# Tracing mutations in a minibinder against a TPM domain protein

An isoleucine on a loop, ringed by binder side chains, marks this site on a TPM domain-containing protein from an unclassified Chryseobacterium. All structures and binding effects here come from computation, not measurement.

Target sequence: MRFSLILLVFALLACKPASNEAVLPSEFQFEKQIGYVNDFTDILTMEQENKLEKIFSDYDLSSTNELGVLTIDSITPFTDINKFGDAVLNDWRFGKDDKFNGLLIIISPKERQASIRFGSGIQKYISDKEAKTIMDQVLIPEFKNENYYSGVLNAVKVIKQKLDKKTDEL

Starting minibinder, 84 residues: MSNYTEYLLILRIAEGDKYLYLEVATVELPKTLSDDELFDYFSDVLDELKEDPKFKKYKNLKLYAVKIVDENGEKKRKTPITIA

Here is the predicted structure of the unmutated complex.
Amino acid sequence: MRFSLILLVFALLACKPASNEAVLPSEFQFEKQIGYVNDFTDILTMEQENKLEKIFSDYDLSSTNELGVLTIDSITPFTDINKFGDAVLNDWRFGKDDKFNGLLIIISPKERQASIRFGSGIQKYISDKEAKTIMDQVLIPEFKNENYYSGVLNAVKVIKQKLDKKTDEL
Amino acid sequence: MSNYTEYLLILRIAEGDKYLYLEVATVELPKTLSDDELFDYFSDVLDELKEDPKFKKYKNLKLYAVKIVDENGEKKRKTPITIA
């Protein structure tokens, strides 16, 4: 079945949907969320993106926690990737609105920076110190060898273990 | 409860050294479609976009069909179907 871009299926409410961004601030705009995996720097293959998307969506279903990854070329105008990541979490409303349980792994391959940012619902189970340990001991070593997929997978395994252990105590 | 799922279509195009992500449409598809049928549908959409005069000059087009879910009165973006 073939469609013109203008008339993709009869549900094209024409020129309306995403263009409502006209009310956005006049200054800086964040990249818009695609899904749980947001690879704007094309460092993951399509197969790797799909595998991570399934891992994250299955975990959302079983635990309600929203885990994700963002890759981006530049954090300008921010100078601190931690502040950038916190602002992205807020702009995307990543996580359940009533649980604040989003966690985002941010990677800037070009700037050789990474961060793990999360809402208050995650902070009950993973401290800032533990998140820094995961970043320094699991993510960064893999990223130095450009093993981004493996780095994310290994970090997600550790993160899940910490979240699942605390969930058992509830 | 709708019998349809809403998808936001995002087209990635290469513009110089950057990728641009264009929100090109929304579609509603029956919830009875299988994963294979959804993949086929969105593959046909990408084929049409590749022939569109606005986009045919670009190479390496990638389509994201982002599932939109209503959570507590707010639309949230969920797992995409990705076509390249």

That isoleucine, target I34, initially meets binder Y21, Y64, V66 and P80. Binder R12 and K62 form salt bridges with target D42 and E49, while the binder's fourth strand runs past charged loops and a helix. Each design is made from the best design so far, and only improvements are carried forward.

Design 1. With K54E and A84E, the binder is predicted to grip the target about as tightly as the starting design. Binder loop position 54 has no steady contact with either charge, and loop position 84 rests on target M46 as alanine or glutamate. The pose shifts, but neither mutation is kept.

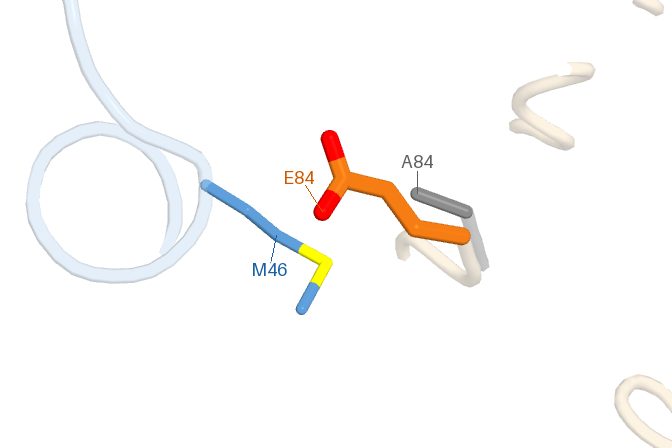
A84E beside target M46, with the old side chain gray, the new one orange and target residues blue. Each close-up shows one of several predicted models, with close polar atoms joined by dashes; the text counts only contacts that most of the models share.

Design 2. According to the prediction, E74G makes the binder worse at holding the target. It removes a fourth-strand negative charge near target D97, which sounds helpful, yet no reliable pose emerges. Glycine's flexibility may loosen the strand.

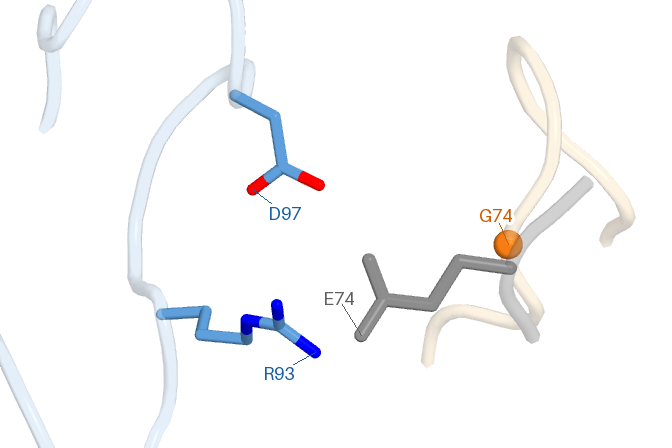
E74G laid onto the earlier design's pose, with target R93 and D97.

Design 3. Think of E48Q as neutral for predicted binding. Neither the acid nor the amide at this first-helix position steadily touches the target, so its charge probably matters little.

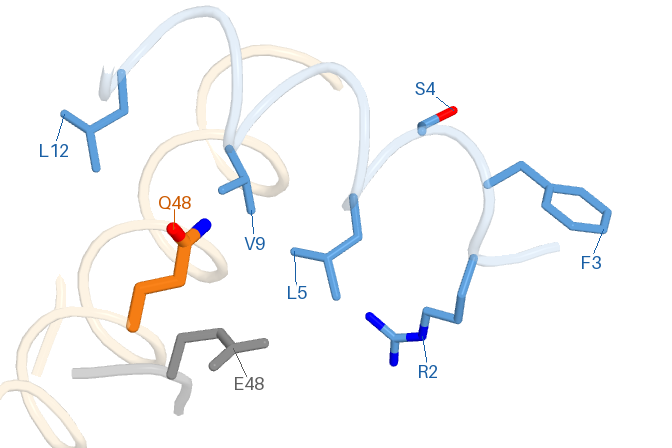
E48Q with target F3, L5, V9 and L12.

Design 4. In the model, E23V appears to compromise binding. The second-strand glutamate only grazes target K32, but with valine the binder cannot be placed confidently. Attraction between opposite charges may matter even without close contact.

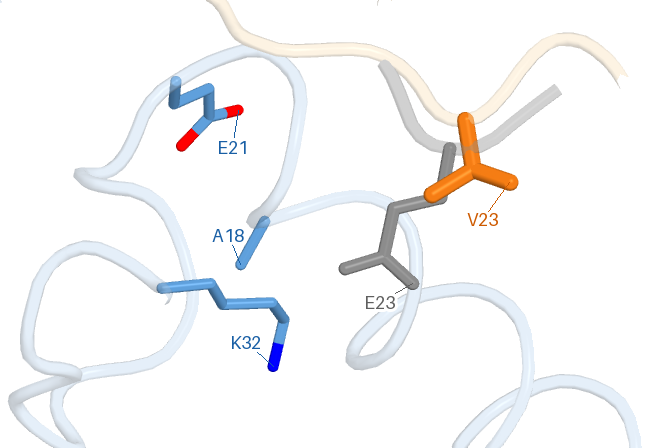
E23V with target A18, E21 and K32.

Design 5. No effect on affinity is expected from E71Y. The third-strand glutamate lies against target K96, uncomfortably near the negative E66. Tyrosine only brushes target K96 and D98, and binder T79 leaves target E53. Reduced repulsion may be offset by lost packing.

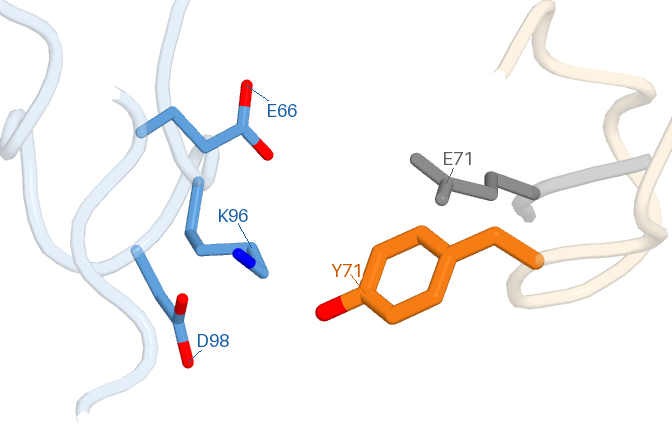
E71Y with target E66, K96 and D98.

Design 6. Binding after E23L is tentatively predicted to fall. As with valine, light contact with target K32 gives way to an uncertain pose. Since both hydrophobic replacements do worse, the missing charge is a likelier cause than shape.

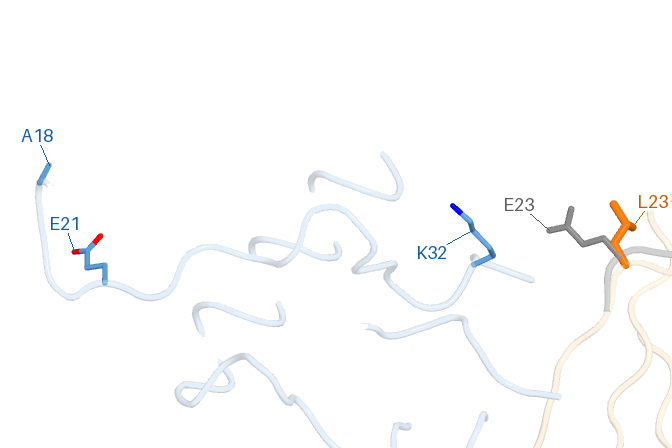
E23L with target A18, E21 and K32.

Design 7. Once T79S and A84E are made, the binder is expected to grip more tightly than the best design so far. On the fourth strand, serine keeps threonine's contact with target E53, adds a hydrogen bond to it and reaches target Y36. Binder position 84 stays on target M46. The smaller serine may fit more closely, but neither mutation is tested alone, so credit belongs to the pair. Both are carried forward.

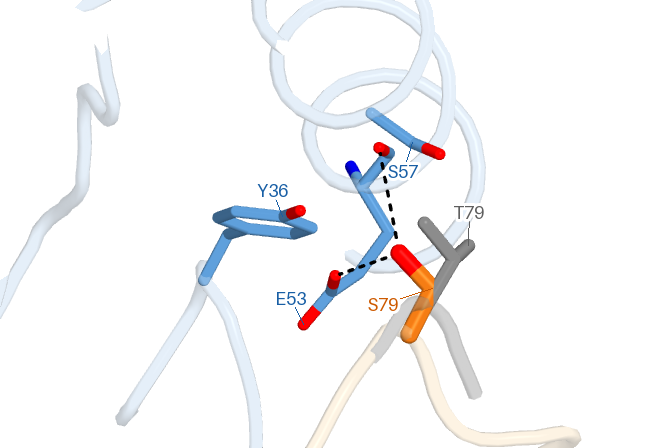
T79S with target Y36, E53 and S57.

Design 8. The prediction has Y21V weakening the binder's hold. The second-strand tyrosine covers target I34 and F40, whereas the valine design has no dependable pose. Valine is hydrophobic too, but probably too short to replace the ring.

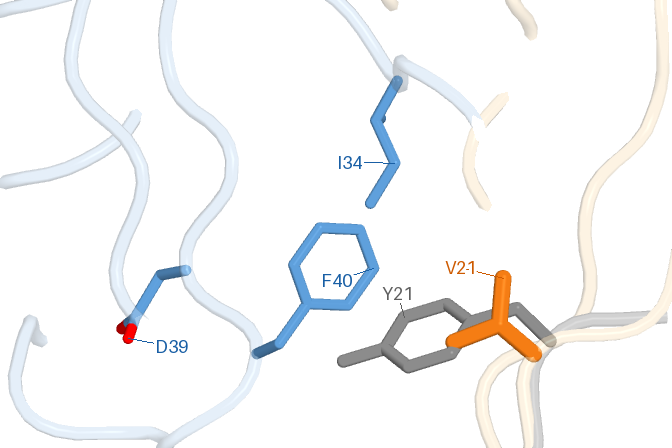
Y21V with target I34, D39 and F40.

Design 9. Think of S79H as a downgrade to modelled binding. Histidine hydrogen-bonds to the backbone of target E53 and lies against E53, K54 and S57, but gives up serine's contact with target Y36. The ring may be too bulky to sit where serine does.

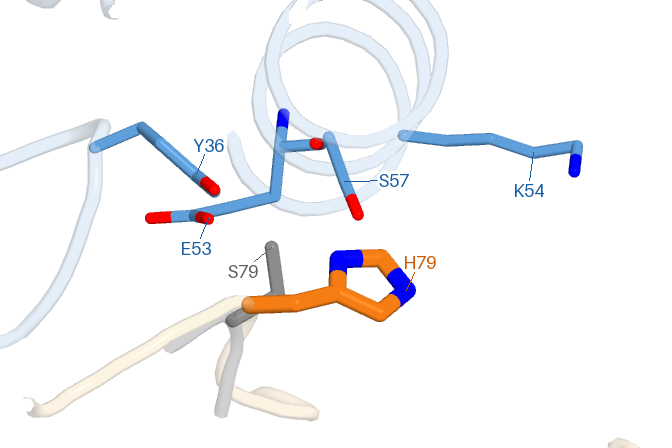
S79H with target Y36, E53, K54 and S57.

Design 10. Together, Y21E and E74L appear to compromise predicted binding severely. They remove the ring on target I34 and F40, along with the salt bridge that binder E74 now makes with target R93, and no reliable pose remains. A charge facing that hydrophobic patch is plausibly costly, though the two effects cannot be separated.

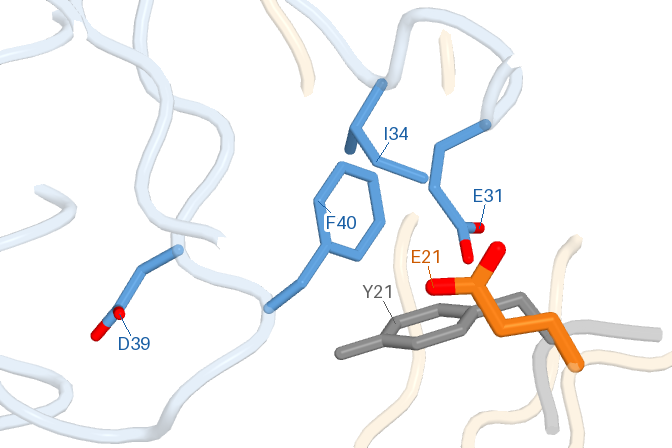
Y21E with target E31, I34, D39 and F40.

Design 11. E28Q is expected to leave affinity about the same. The second-strand glutamate forms a salt bridge with target K16, while glutamine finds no steady partner in the shifted pose. That bridge, outside the main site, seems dispensable.

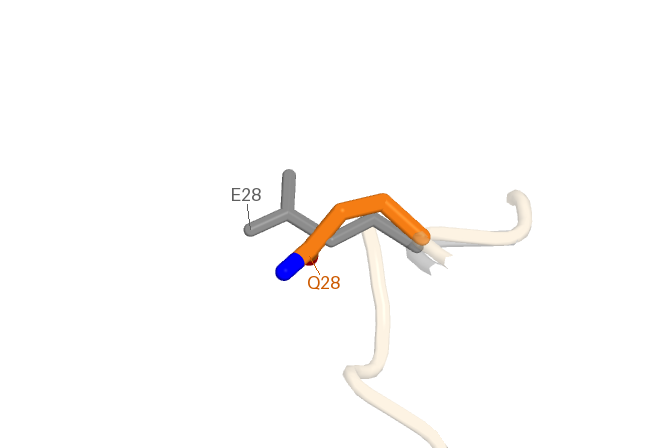
E28Q with the old binder laid onto the new pose and no target residue close enough to draw.

Design 12. After R77L, computed binding is tentatively reduced. The fourth-strand arginine hydrogen-bonds to the backbone of target Q33, which leucine's side chain cannot do, and only a faint touch remains. Binder K78 and T82 gain contacts with target Y36 and N50, but binder S79 loses its Y36 packing and E53 hydrogen bond. The losses apparently outweigh the gains.

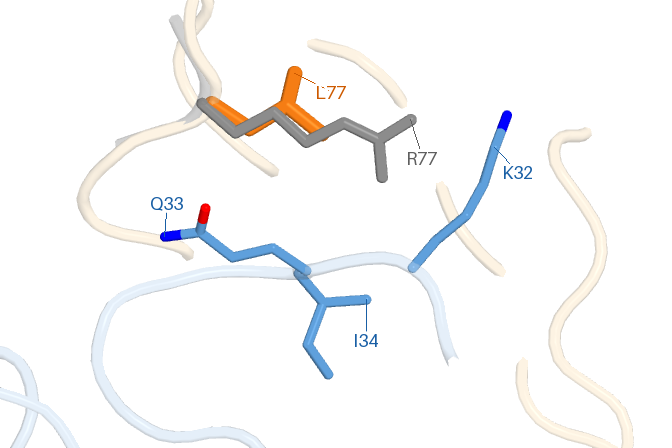
R77L with target K32, Q33 and I34.

Design 13. With E74V, the binder is predicted to grip more tightly than the best design so far. Valine trades the salt bridge with target R93 for packing against it. Binder R77 gains packing and a backbone hydrogen bond with target Q33, although binder E71 nears the like-charged target D60. Valine favors strands, which could explain why it helps where glycine hurts. The mutation is kept.

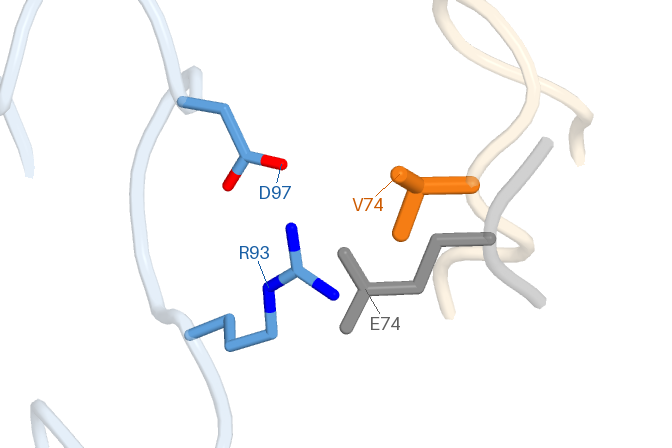
E74V with target R93 and D97.

Design 14. According to the prediction, S79P makes the binder far worse at holding the target. Proline touches target Y36, E53 and S57, but serine's hydrogen bonds to E53 vanish, and binder E71 moves off target K96. With no hydrogen to donate and a constrained backbone, proline probably distorts the strand.

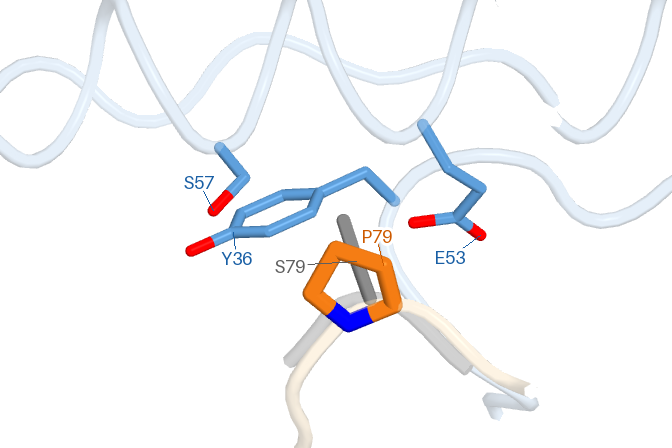
S79P with target Y36, E53 and S57.

Design 15. Consider D44N a neutral mutation for computed binding. Like position 48, this spot on the binder's first helix has no lasting target contact before or after losing its charge.

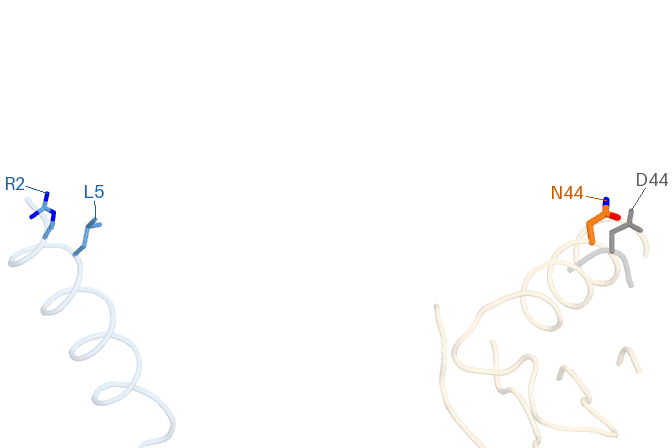
D44N with target R2 and L5.

Design 16. In the model, P80A appears to boost binding greatly. Proline merely rests against target E53, whereas alanine hydrogen-bonds to it through the backbone, presumably using the amide hydrogen that proline lacks. As the pose shifts, binder D35 forms a salt bridge with target K54, binder F39 meets target M46, and binder E71 escapes target D60. There are costs: binder K78 loses its bridge to D60, S79 loses a hydrogen bond to E53, and R77 approaches the positive target K32. The mutation is kept.

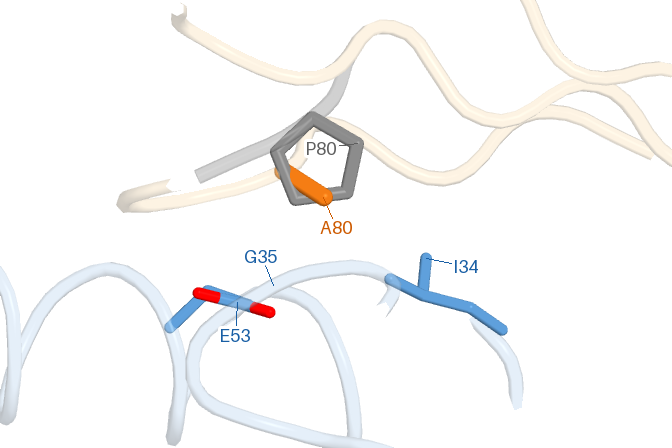
P80A with target I34, G35 and E53.

Design 17. The expected effect of K78F on affinity is detrimental. The fourth-strand lysine pairs backbone to backbone with target Y36 and bridges to target E66. Phenylalanine loses both bonds while lying against target Y36, S57, D60 and L61. Binder K76 switches from target R93 and D97 to E66, and binder V74 leaves R93. Extra packing seemingly cannot replace this polar network.

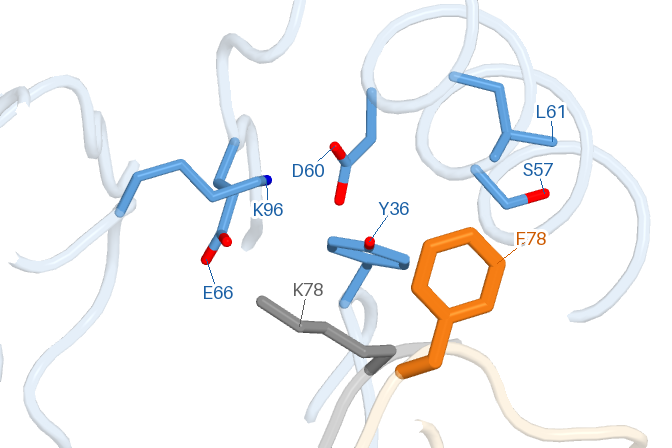
K78F with target Y36, S57, D60, L61, E66 and K96.

Design 18. Binding after I83L is tentatively predicted to be unchanged. Either side chain at this fourth-strand position only skims target M46, so branching probably matters little. Isoleucine stays.

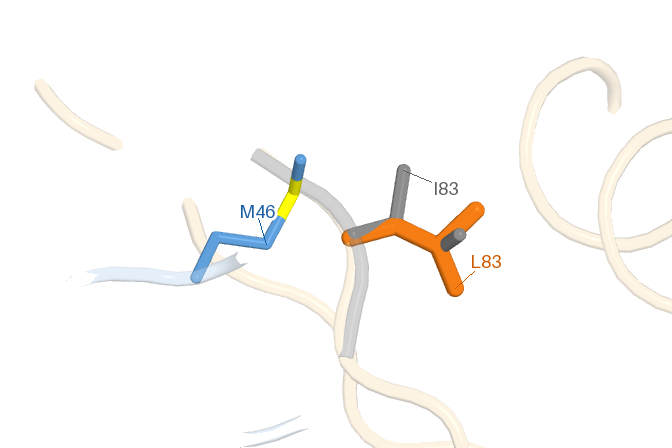
I83L with target M46.

The best overall is design 16, which carries E74V, T79S, P80A and A84E. It is predicted to bind far better than the starting design, with a confidently modelled interface.

Final sequence: MSNYTEYLLILRIAEGDKYLYLEVATVELPKTLSDDELFDYFSDVLDELKEDPKFKKYKNLKLYAVKIVDENGVKKRKSAITIE

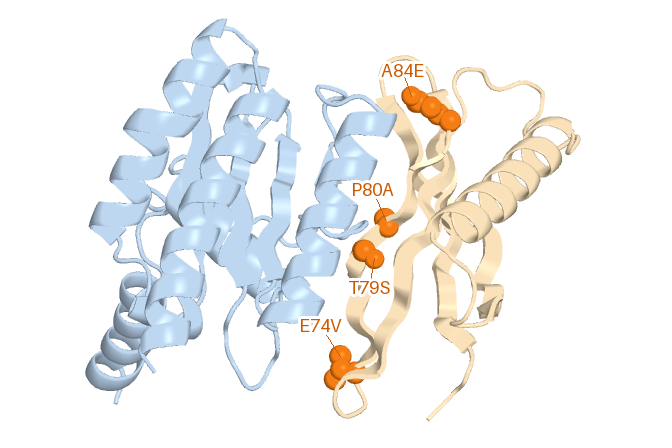
The final complex, with the target pale blue, the binder pale orange and side chains that differ from the start as orange spheres.

The predictions favor hydrophobic cover for target I34 from binder Y21, Y64 and V66, with the ring at 21 also reaching target F40. Around this, they favor complementary charges: binder R12 and K62 toward target D42 and E49, binder E23 toward target K32, and binder D35 toward target K54.

Along the binder's fourth strand, they favor valine at 74 against target R93, long polar side chains at 76 to 78, a small serine at 79 beside target Y36, and a backbone at 80 free to hydrogen-bond with target E53. They disfavor glycine at 74, proline at 79 or 80, histidine at 79, loss of the ring at 21, and hydrophobic replacements for binder E23, R77 or K78.